# Varying a minibinder against an HNH endonuclease

The target is an HNH endonuclease, a member of a family of nucleic acid-cutting enzymes. The sequence shown may be just one domain of the protein.

Target sequence: MSQFYLQDSRDHAYVGDGLSFWAKDGKGYVTDLAKAEIYTIEQATSHRETDIPWPKEYVDARTRIGVDCQCVTHLEALQQHPDADEFYIQKPQGWNGNNLIWLTTDGSYTSDLSKAVKVDRTDTMKLIGTPDGSIVWPCAYIEARSRRLVERDDVSIKEALRGTGIKLPKPRRARRQVFNCQGCGRFIAVAECHVSDCRNCGADNLP

Starting minibinder, 74 residues: SREVFERFIEEIRELARELMRRERGSTEELARKLAEIIRRRLPEYLRVFPWLNTDPALISLARGVVRELKAAAQ

Co-folded model of the target and the binder:
């Protein structure tokens, strides 16, 4: 039986690059796929116009691993793993949504934990040493608190819905801002009110 | 070692209690002040745990202690 996640396409569609879905038990929105509500095809096709149904199988095949800054505590990590021998290295500032950002083997940064470098205790000392340094995390702690999510560059709603029979409503584009002419009531674009009087009735609509 | 690290954290807790009796502020403000106090008062521990001897790492650790103490007071 086909299963779906539902994404609110409006203000809550993304957290950083991560797709945000309606959560289980009415608990709002999540990027953590384990906490996302799973819908039947009947529920997915009866959704609100602003909800986007994503086939679960399509999404689950295209996930990344991320670590939410709200789910980890550096003090807790060090207390639980005082003898850790392997570390991930966090960029001290910046996030991808709520995801922590990690150093990779080639010196770049990513929120994708699967690409993060693991360094032993000795090599960790070589990578820190400036006032702006990095924050190190025991690997076991971070791995236990990671989760699967999907990012906008790894998925296409058109590709995901191919062959399903599900059609999305066309997204509404924001209209140009308009106001009513004080003379005749016809719409005038805000950009035009500084340049000319109303084209229909001649009224002056300058603010 | 684990014993040395646990002693370090307890020393930090004591410094945090002293700070928080004298000052109020956001968790971040207190964490930055606590990090400065740790660097000044506990440098021997930072030689044992040199990966904590950067501003971001020390502030991150201090923030955890401040949060812990604020939660206990509430």
């Amino acid at each position: 039986m086909s299963q779906f996640y539902l994404q609110d396409s409006r203000d809550h569609a993304y957290v950083g690059d991560g797709l945000s879905f309606w959560a289980k038990d009415g608990k709002g929105y999540v990027t953590d796929l384990a906490k996302a509500e799973i819908y039947t095809i009947e529920q997915a096709t009866s959704h609100r116009e602003t909800d986007i149904p994503w086939p679960k199988e399509y999404v689950d095949a295209r996930t990344r691993i991320g670590v939410d800054c709200q789910c980890v505590t550096h003090l807790e990590a060090l207390q639980q793993h005082p003898d850790a021998d392997e570390f991930y290295i966090q960029k001290p500032q910046g996030w991808n949504g709520n995801n922590l950002i990690w150093l990779t083997t080639d010196g770049s940064y990513t929120s994708d934990l699967s690409k993060a470098v693991k360094v032993d205790r000795t090599d960790t000392m070589k990578l820190i040493g400036t006032p702006d340094g990095s924050i190190v995390w025991p690997c076991a702690y971070i791995e236990a608190r990671s989760r699967r999510l999907v990012e906008r560059d790894d998925v296409s709603i058109k590709e995901a819905l191919r062959g399903t029979g599900i059609k999305l409503p066309k997204p509404r584009r924001a209209r140009r801002q308009v106001f009513n002419c004080q003379g005749c009531g016809r719409f005038i674009a805000v950009a035009e009110c500084h340049v000319s009087d109303c084209r229909n009735c001649g009224a002056d609509n300058l603010p | 070692s684990r014993e040395v690290f646990e002693r370090f954290i307890e020393e930090i807790r004591e410094l945090a209690r002293e700070l928080m009796r004298r000052e109020r502020g956001s968790t971040e403000e207190l964490a930055r002040k606590l990090a400065e106090i740790i660097r000044r008062r506990l440098p021997e521990y930072l030689r044992v745990f040199p990966w904590l001897n950067t501003d971001p790492a020390l502030i991150s650790l201090a923030r955890g202690v401040v949060r812990e103490l604020k939660a206990a007071a509430q």

The site combines a target helix carrying His74, Leu75, Leu78 and Gln79 with a strand containing Ile135 and Val136. Around them lie loop residues such as Thr73 and Pro82, along with helical Arg121 and Met125. The binder meets this surface with helix 1, helix 4 and the loop leading into helix 4.

All structures and binding changes here come from computational predictions, with nothing measured. Each design makes one substitution in the template, meaning the best design so far, and is compared with it.

## Ser60→Asn

What happens when Ser60, in the binder's helix 4, becomes asparagine?

Result: The substitution is predicted to be strongly deleterious. Ser60 rests against the target's His74 and hydrogen-bonds to it, whereas the asparagine design cannot be placed reliably on the target. Asparagine can form hydrogen bonds too, but its larger amide may not fit where the hydroxyl does.

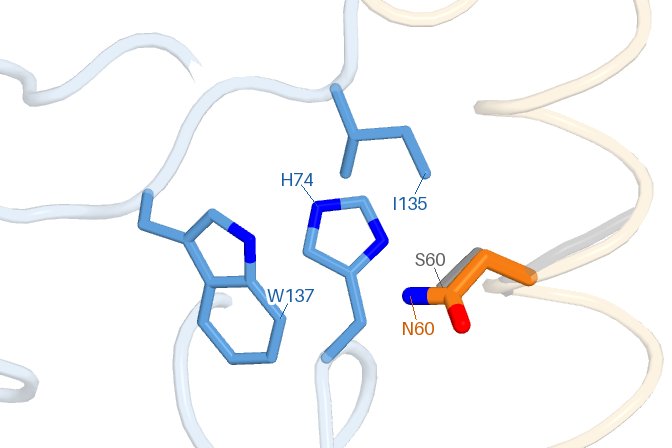
Ser60→Asn overlaid on the template's pose, with the old side chain gray, the new one orange, and target residues His74, Ile135 and Trp137 blue. The close-ups each come from a single predicted structure, whose polar contacts are dashed; the discussion ignores those that don't recur across predictions.

## Pro56→Ala

How does alanine compare with proline at binder position 56, early in helix 4?

Result: It is predicted to be neutral, and the template keeps proline. Pro56 touches the target's Pro92, Asp132 and Ile135. Alanine holds on to Ile135 and meets Gly133, while the binder's Val65 slips away from the target's Leu75. The proline ring appears dispensable here.

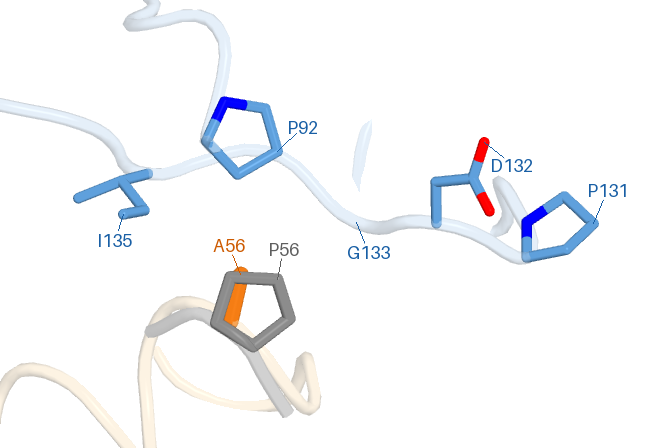
Pro56→Ala beside target residues Pro92, Pro131, Asp132, Gly133 and Ile135.

## Arg13→Ile

What does isoleucine do in place of Arg13, in the binder's helix 1?

Result: This design is expected to be a much weaker binder. Arg13 only grazes the target's Gln79, yet with isoleucine no dependable binding arrangement emerges. So slight a contact does not explain so large an effect.

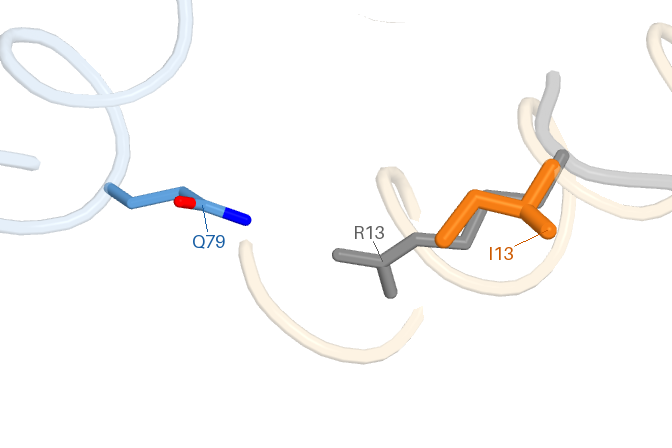
Arg13→Ile near the target's Gln79.

## Gly64→Asp

How does the complex respond when the binder's Gly64, in helix 4, becomes aspartate?

Result: The substitution is predicted to be beneficial, and this design becomes the template. Glycine hardly reaches the target's Leu75. Aspartate sits against target residues Thr73 and Leu75 and hydrogen-bonds to the backbone of His74 and Leu75.

These last residues begin a helix, where exposed backbone NH groups are natural partners for a carboxylate, which probably explains the gain. Elsewhere, the binder's Thr54 shifts from target Gly133 to Ile128, and its Val65 eases off target Leu75.

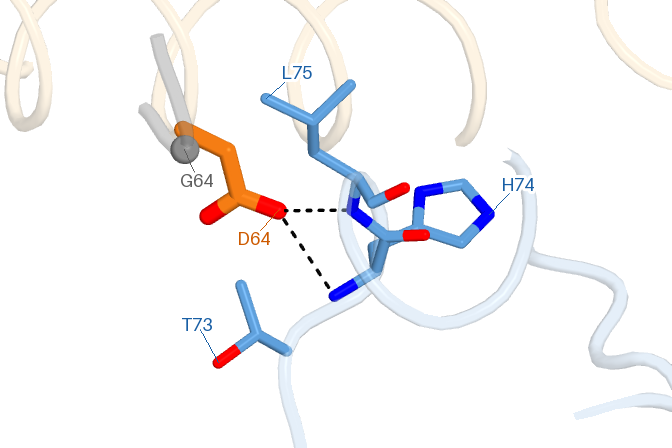
Gly64→Asp with target residues Thr73, His74 and Leu75.

## Asp64→Leu

What if the binder's new Asp64 becomes leucine?

Result: Leucine is computed to be highly unfavorable. Aspartate bonds to the backbone of the target's His74 and Leu75, while the leucine design has no trustworthy placement. Leucine has a similar branched shape but cannot accept hydrogen bonds, so it may cover those backbone groups without satisfying them.

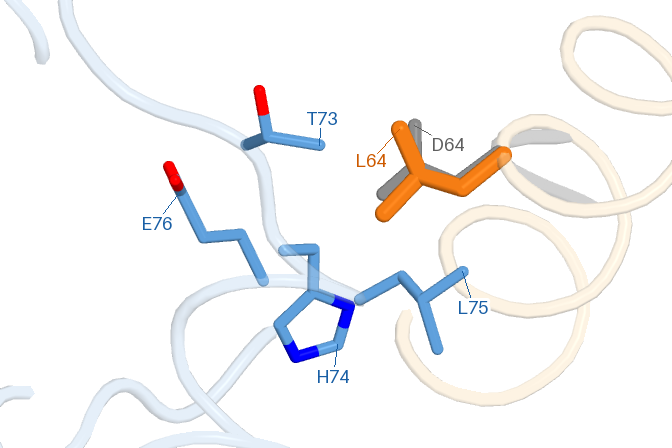
Asp64→Leu superimposed on the template's pose, with target residues Thr73, His74, Leu75 and Glu76.

## Arg13→Asn

Back in helix 1, how does asparagine fare in place of the binder's Arg13?

Result: The change is predicted to be harmful. Arginine's faint touch on the target's Gln79 gives way to no consistent contact. Asparagine and isoleucine both remove a positive charge and favor helices less than arginine does, so either property might matter, though the contacts cannot settle it.

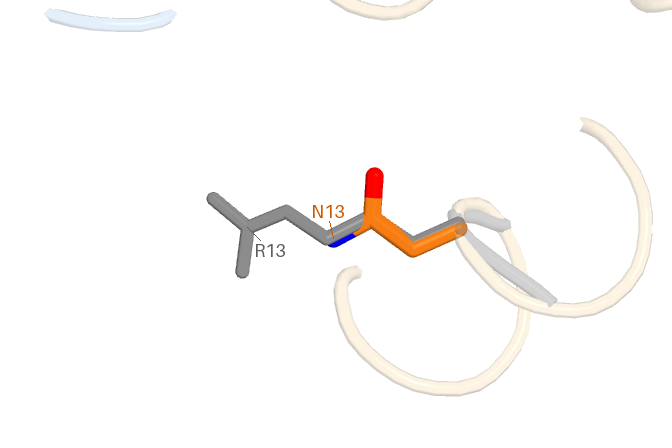
Arg13→Asn with the old binder laid onto the new pose and no target residue near enough to draw.

## Val65→Glu

What is the effect of glutamate replacing Val65 in the binder's helix 4?

Result: It is predicted to destabilize the complex greatly. Val65 just brushes the target's Leu75, and with glutamate the binder's position becomes uncertain. A longer, charged side chain may be hard to accommodate near that leucine, although the light contact is thin evidence.

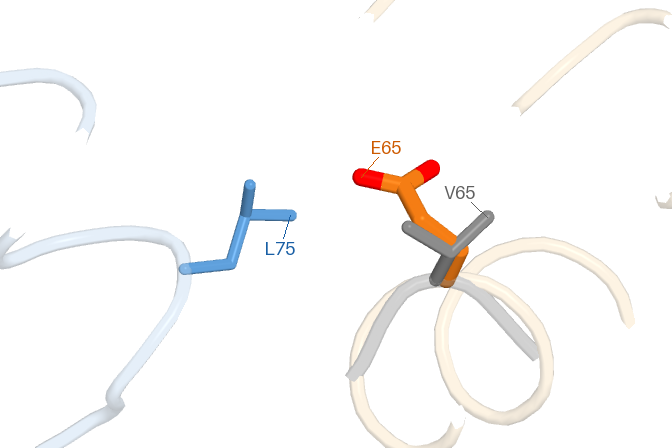
Val65→Glu overlaid on the template's pose, next to the target's Leu75.

## Arg2→Ser

What follows from exchanging Arg2, at the start of the binder's helix 1, for serine?

Result: The exchange is predicted to be harmless but brings no gain, so arginine stays. Arg2 hydrogen-bonds to the backbone of the target's Gln79 and leans on Pro82. Serine keeps only the Pro82 contact, suggesting that this hydrogen bond adds little.

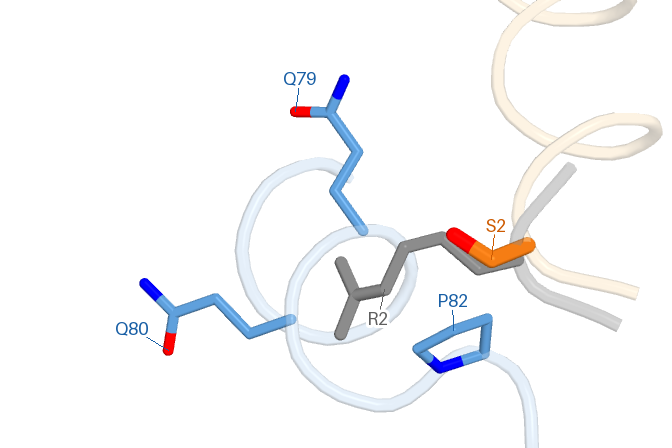
Arg2→Ser alongside target residues Gln79, Gln80 and Pro82.

## Asp64→Glu

How does glutamate compare with aspartate at binder position 64?

Result: A far weaker binder is expected. Aspartate's fit against the target's Thr73, His74 and Leu75 is replaced by no well-defined complex. Glutamate has the same charge with one more methylene group, so reach and geometry seem to matter beyond charge alone.

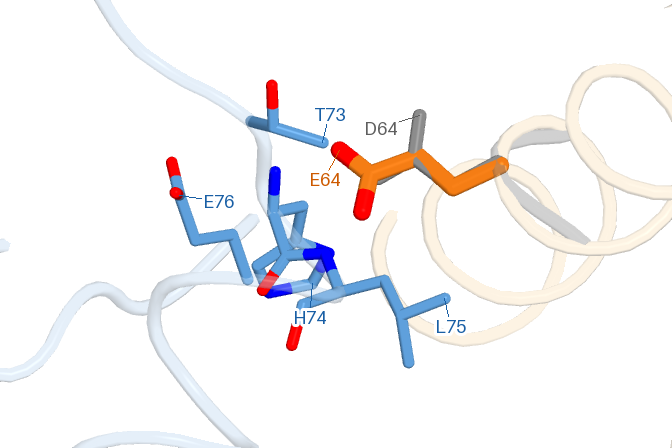
Asp64→Glu laid onto the template's pose, with target residues Thr73, His74, Leu75 and Glu76.

## Trp51→Val

What happens when Trp51, in the binder's loop before helix 4, becomes valine?

Result: Valine is predicted to be severely deleterious. Tryptophan lies against the target's Arg121 and Val136, and without it the binder finds no convincing position. Valine is also hydrophobic, but probably too small to span the surface that the indole ring covers.

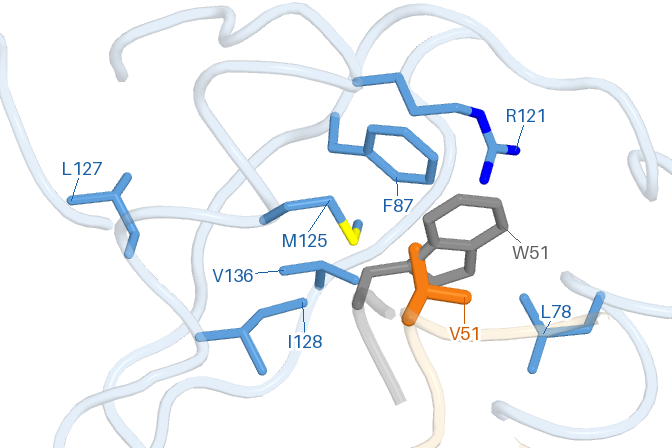
Trp51→Val among target residues including Leu78, Phe87, Arg121 and Val136.

## Ile9→Thr

What does threonine do in place of Ile9, in the binder's helix 1?

Result: The substitution is computed to be unfavorable. Both side chains contact the target's Leu75, so the difference presumably lies in the quality of that contact. Threonine is smaller and brings a hydroxyl, offering leucine less nonpolar surface.

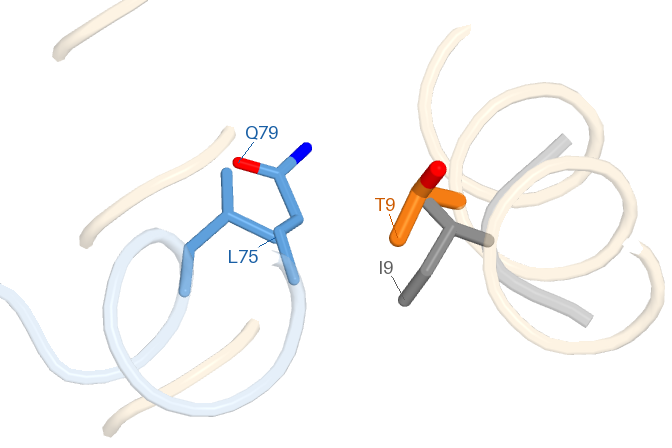
Ile9→Thr beside the target's Leu75 and Gln79.

## Ser60→Met

How does methionine fare in place of Ser60 in the binder's helix 4?

Result: It is predicted to be very harmful. Methionine touches the target's His74 and Ile135, as serine does in this template, but the hydrogen bond to His74 disappears. Together with the asparagine design, this suggests that the position needs a small side chain with a well-placed hydroxyl.

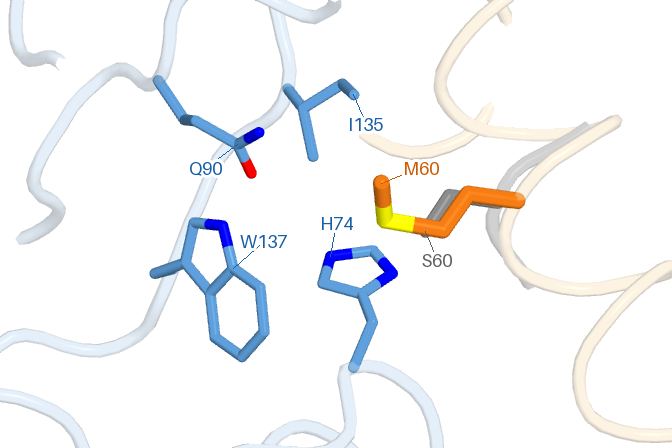
Ser60→Met with target residues His74, Gln90, Ile135 and Trp137.

## Val65→Trp

What if the binder's Val65, in helix 4, becomes tryptophan?

Result: Tryptophan is predicted to destabilize the complex sharply. Valine makes only glancing contact with the target's Leu75, and the new design cannot be positioned with confidence. Glutamate and tryptophan differ chemically but both exceed valine in size, so space may be limited here.

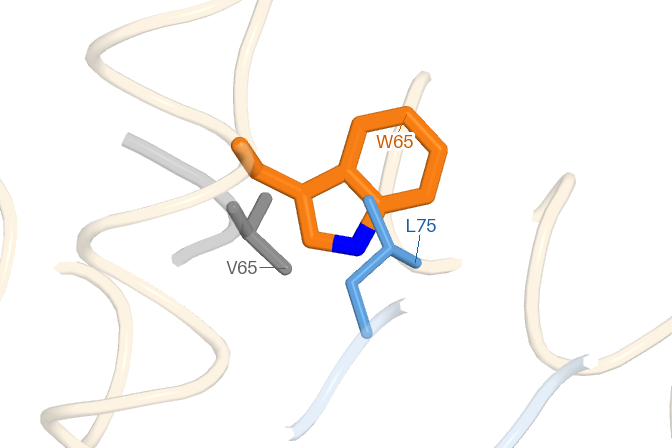
Val65→Trp near the target's Leu75.

## Leu61→Arg

How does the complex respond to arginine in place of the binder's Leu61, in helix 4?

Result: The change is computed to be strongly unfavorable. Leu61 nestles against the target's Leu75, whereas the arginine design yields no reliable bound structure. The likely cost is placing a charge in a hydrophobic contact.

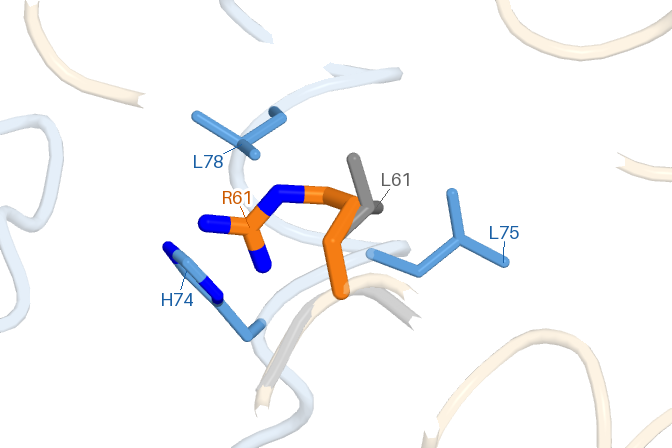
Leu61→Arg superimposed on the template's pose, with target residues His74, Leu75 and Leu78.

## Phe5→Ala

What is the effect of replacing Phe5, in the binder's helix 1, with alanine?

Result: The substitution is predicted to be highly beneficial, and it joins Asp64 in the template. Phenylalanine contacts the target's Leu78 and Gln79, while alanine contacts Leu78 and Pro82. The binder's Phe8 and Ile9 now also reach target Leu78, and Ile9 meets Gln79.

Some contacts lapse: binder Trp51 with target Arg121, binder Thr54 with target Ile128, and binder Pro56 with target Pro92. One reading is that the bulky ring props helix 1 away from the surface, while alanine lets its neighbors settle in.

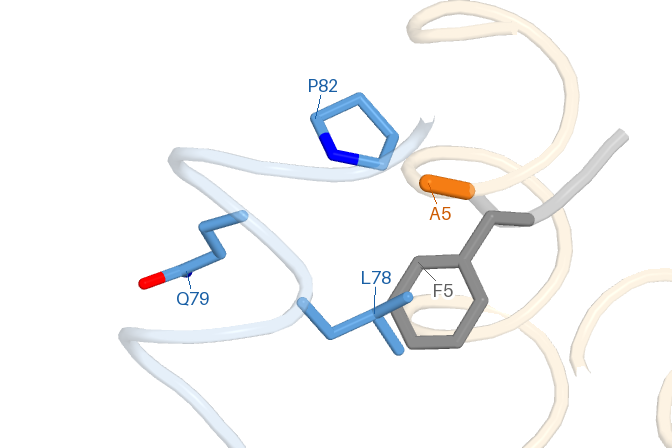
Phe5→Ala beside target residues Leu78, Gln79 and Pro82.

## Ala57→Thr

What happens when Ala57, in the binder's helix 4, becomes threonine?

Result: Threonine is predicted to be helpful and is carried forward. Alanine only skims the target's His74, Ile135 and Val136. Threonine presses against His74 and hydrogen-bonds to the backbone of Ser134 and Val136, plausibly because its hydroxyl can both donate and accept.

The binder's Pro56 also gains contact with target Ser134. These additions seem to outweigh the loss of a hydrogen bond from binder Arg47's backbone to target Arg121, and of contacts from binder Trp51 and Leu61 to target His74 and Leu78, respectively.

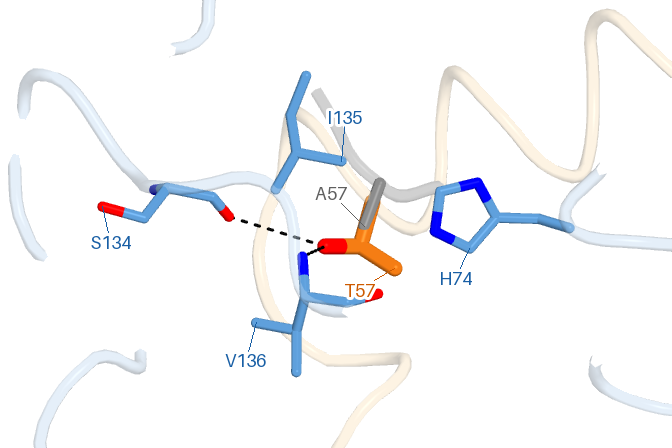
Ala57→Thr with target residues His74, Ser134, Ile135 and Val136.

## Phe5→Ala/Ala57→Thr/Gly64→Asp

The best design overall combines these three substitutions. It is expected to be a much stronger binder than the starting design, and its interface is predicted with confidence.

Final sequence: SREVAERFIEEIRELARELMRRERGSTEELARKLAEIIRRRLPEYLRVFPWLNTDPTLISLARDVVRELKAAAQ

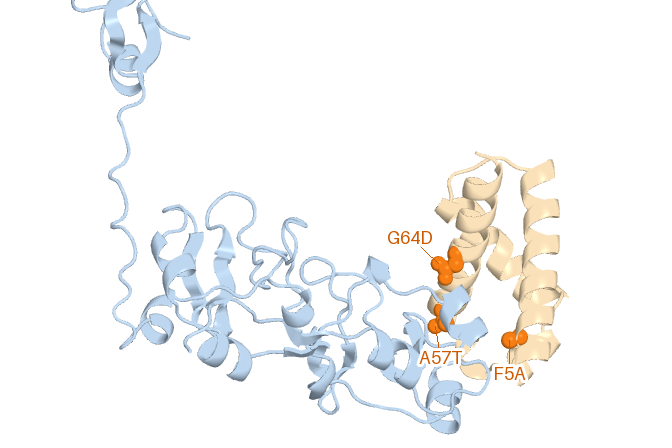
The whole final complex, with the target pale blue, the binder pale orange and the side chains of Phe5→Ala/Ala57→Thr/Gly64→Asp as orange spheres.

## What this target wants from a binder

The predictions favor short polar side chains along the binder's helix 4. Asp64 bonds to the target backbone at His74 and Leu75, Ser60 bonds to target His74, and Thr57 reaches the target backbone at Ser134 and Val136.

They also favor hydrophobic cover for the target's Leu75 and Leu78, supplied by binder residues including Phe8, Ile9 and Leu61, with a small alanine at position 5. The binder's loop appears to need a large aromatic at Trp51, which in the final complex lies against target Ala77, Leu78, Phe87 and Pro138.

On the binder, the predictions argue against asparagine or methionine at position 60, leucine or glutamate at 64, a polar residue at 9, a positive charge at 61, and bulk at 5 or 65. Arg13 is best retained despite its scant contact, while positions 2 and 56 tolerate serine and alanine, respectively.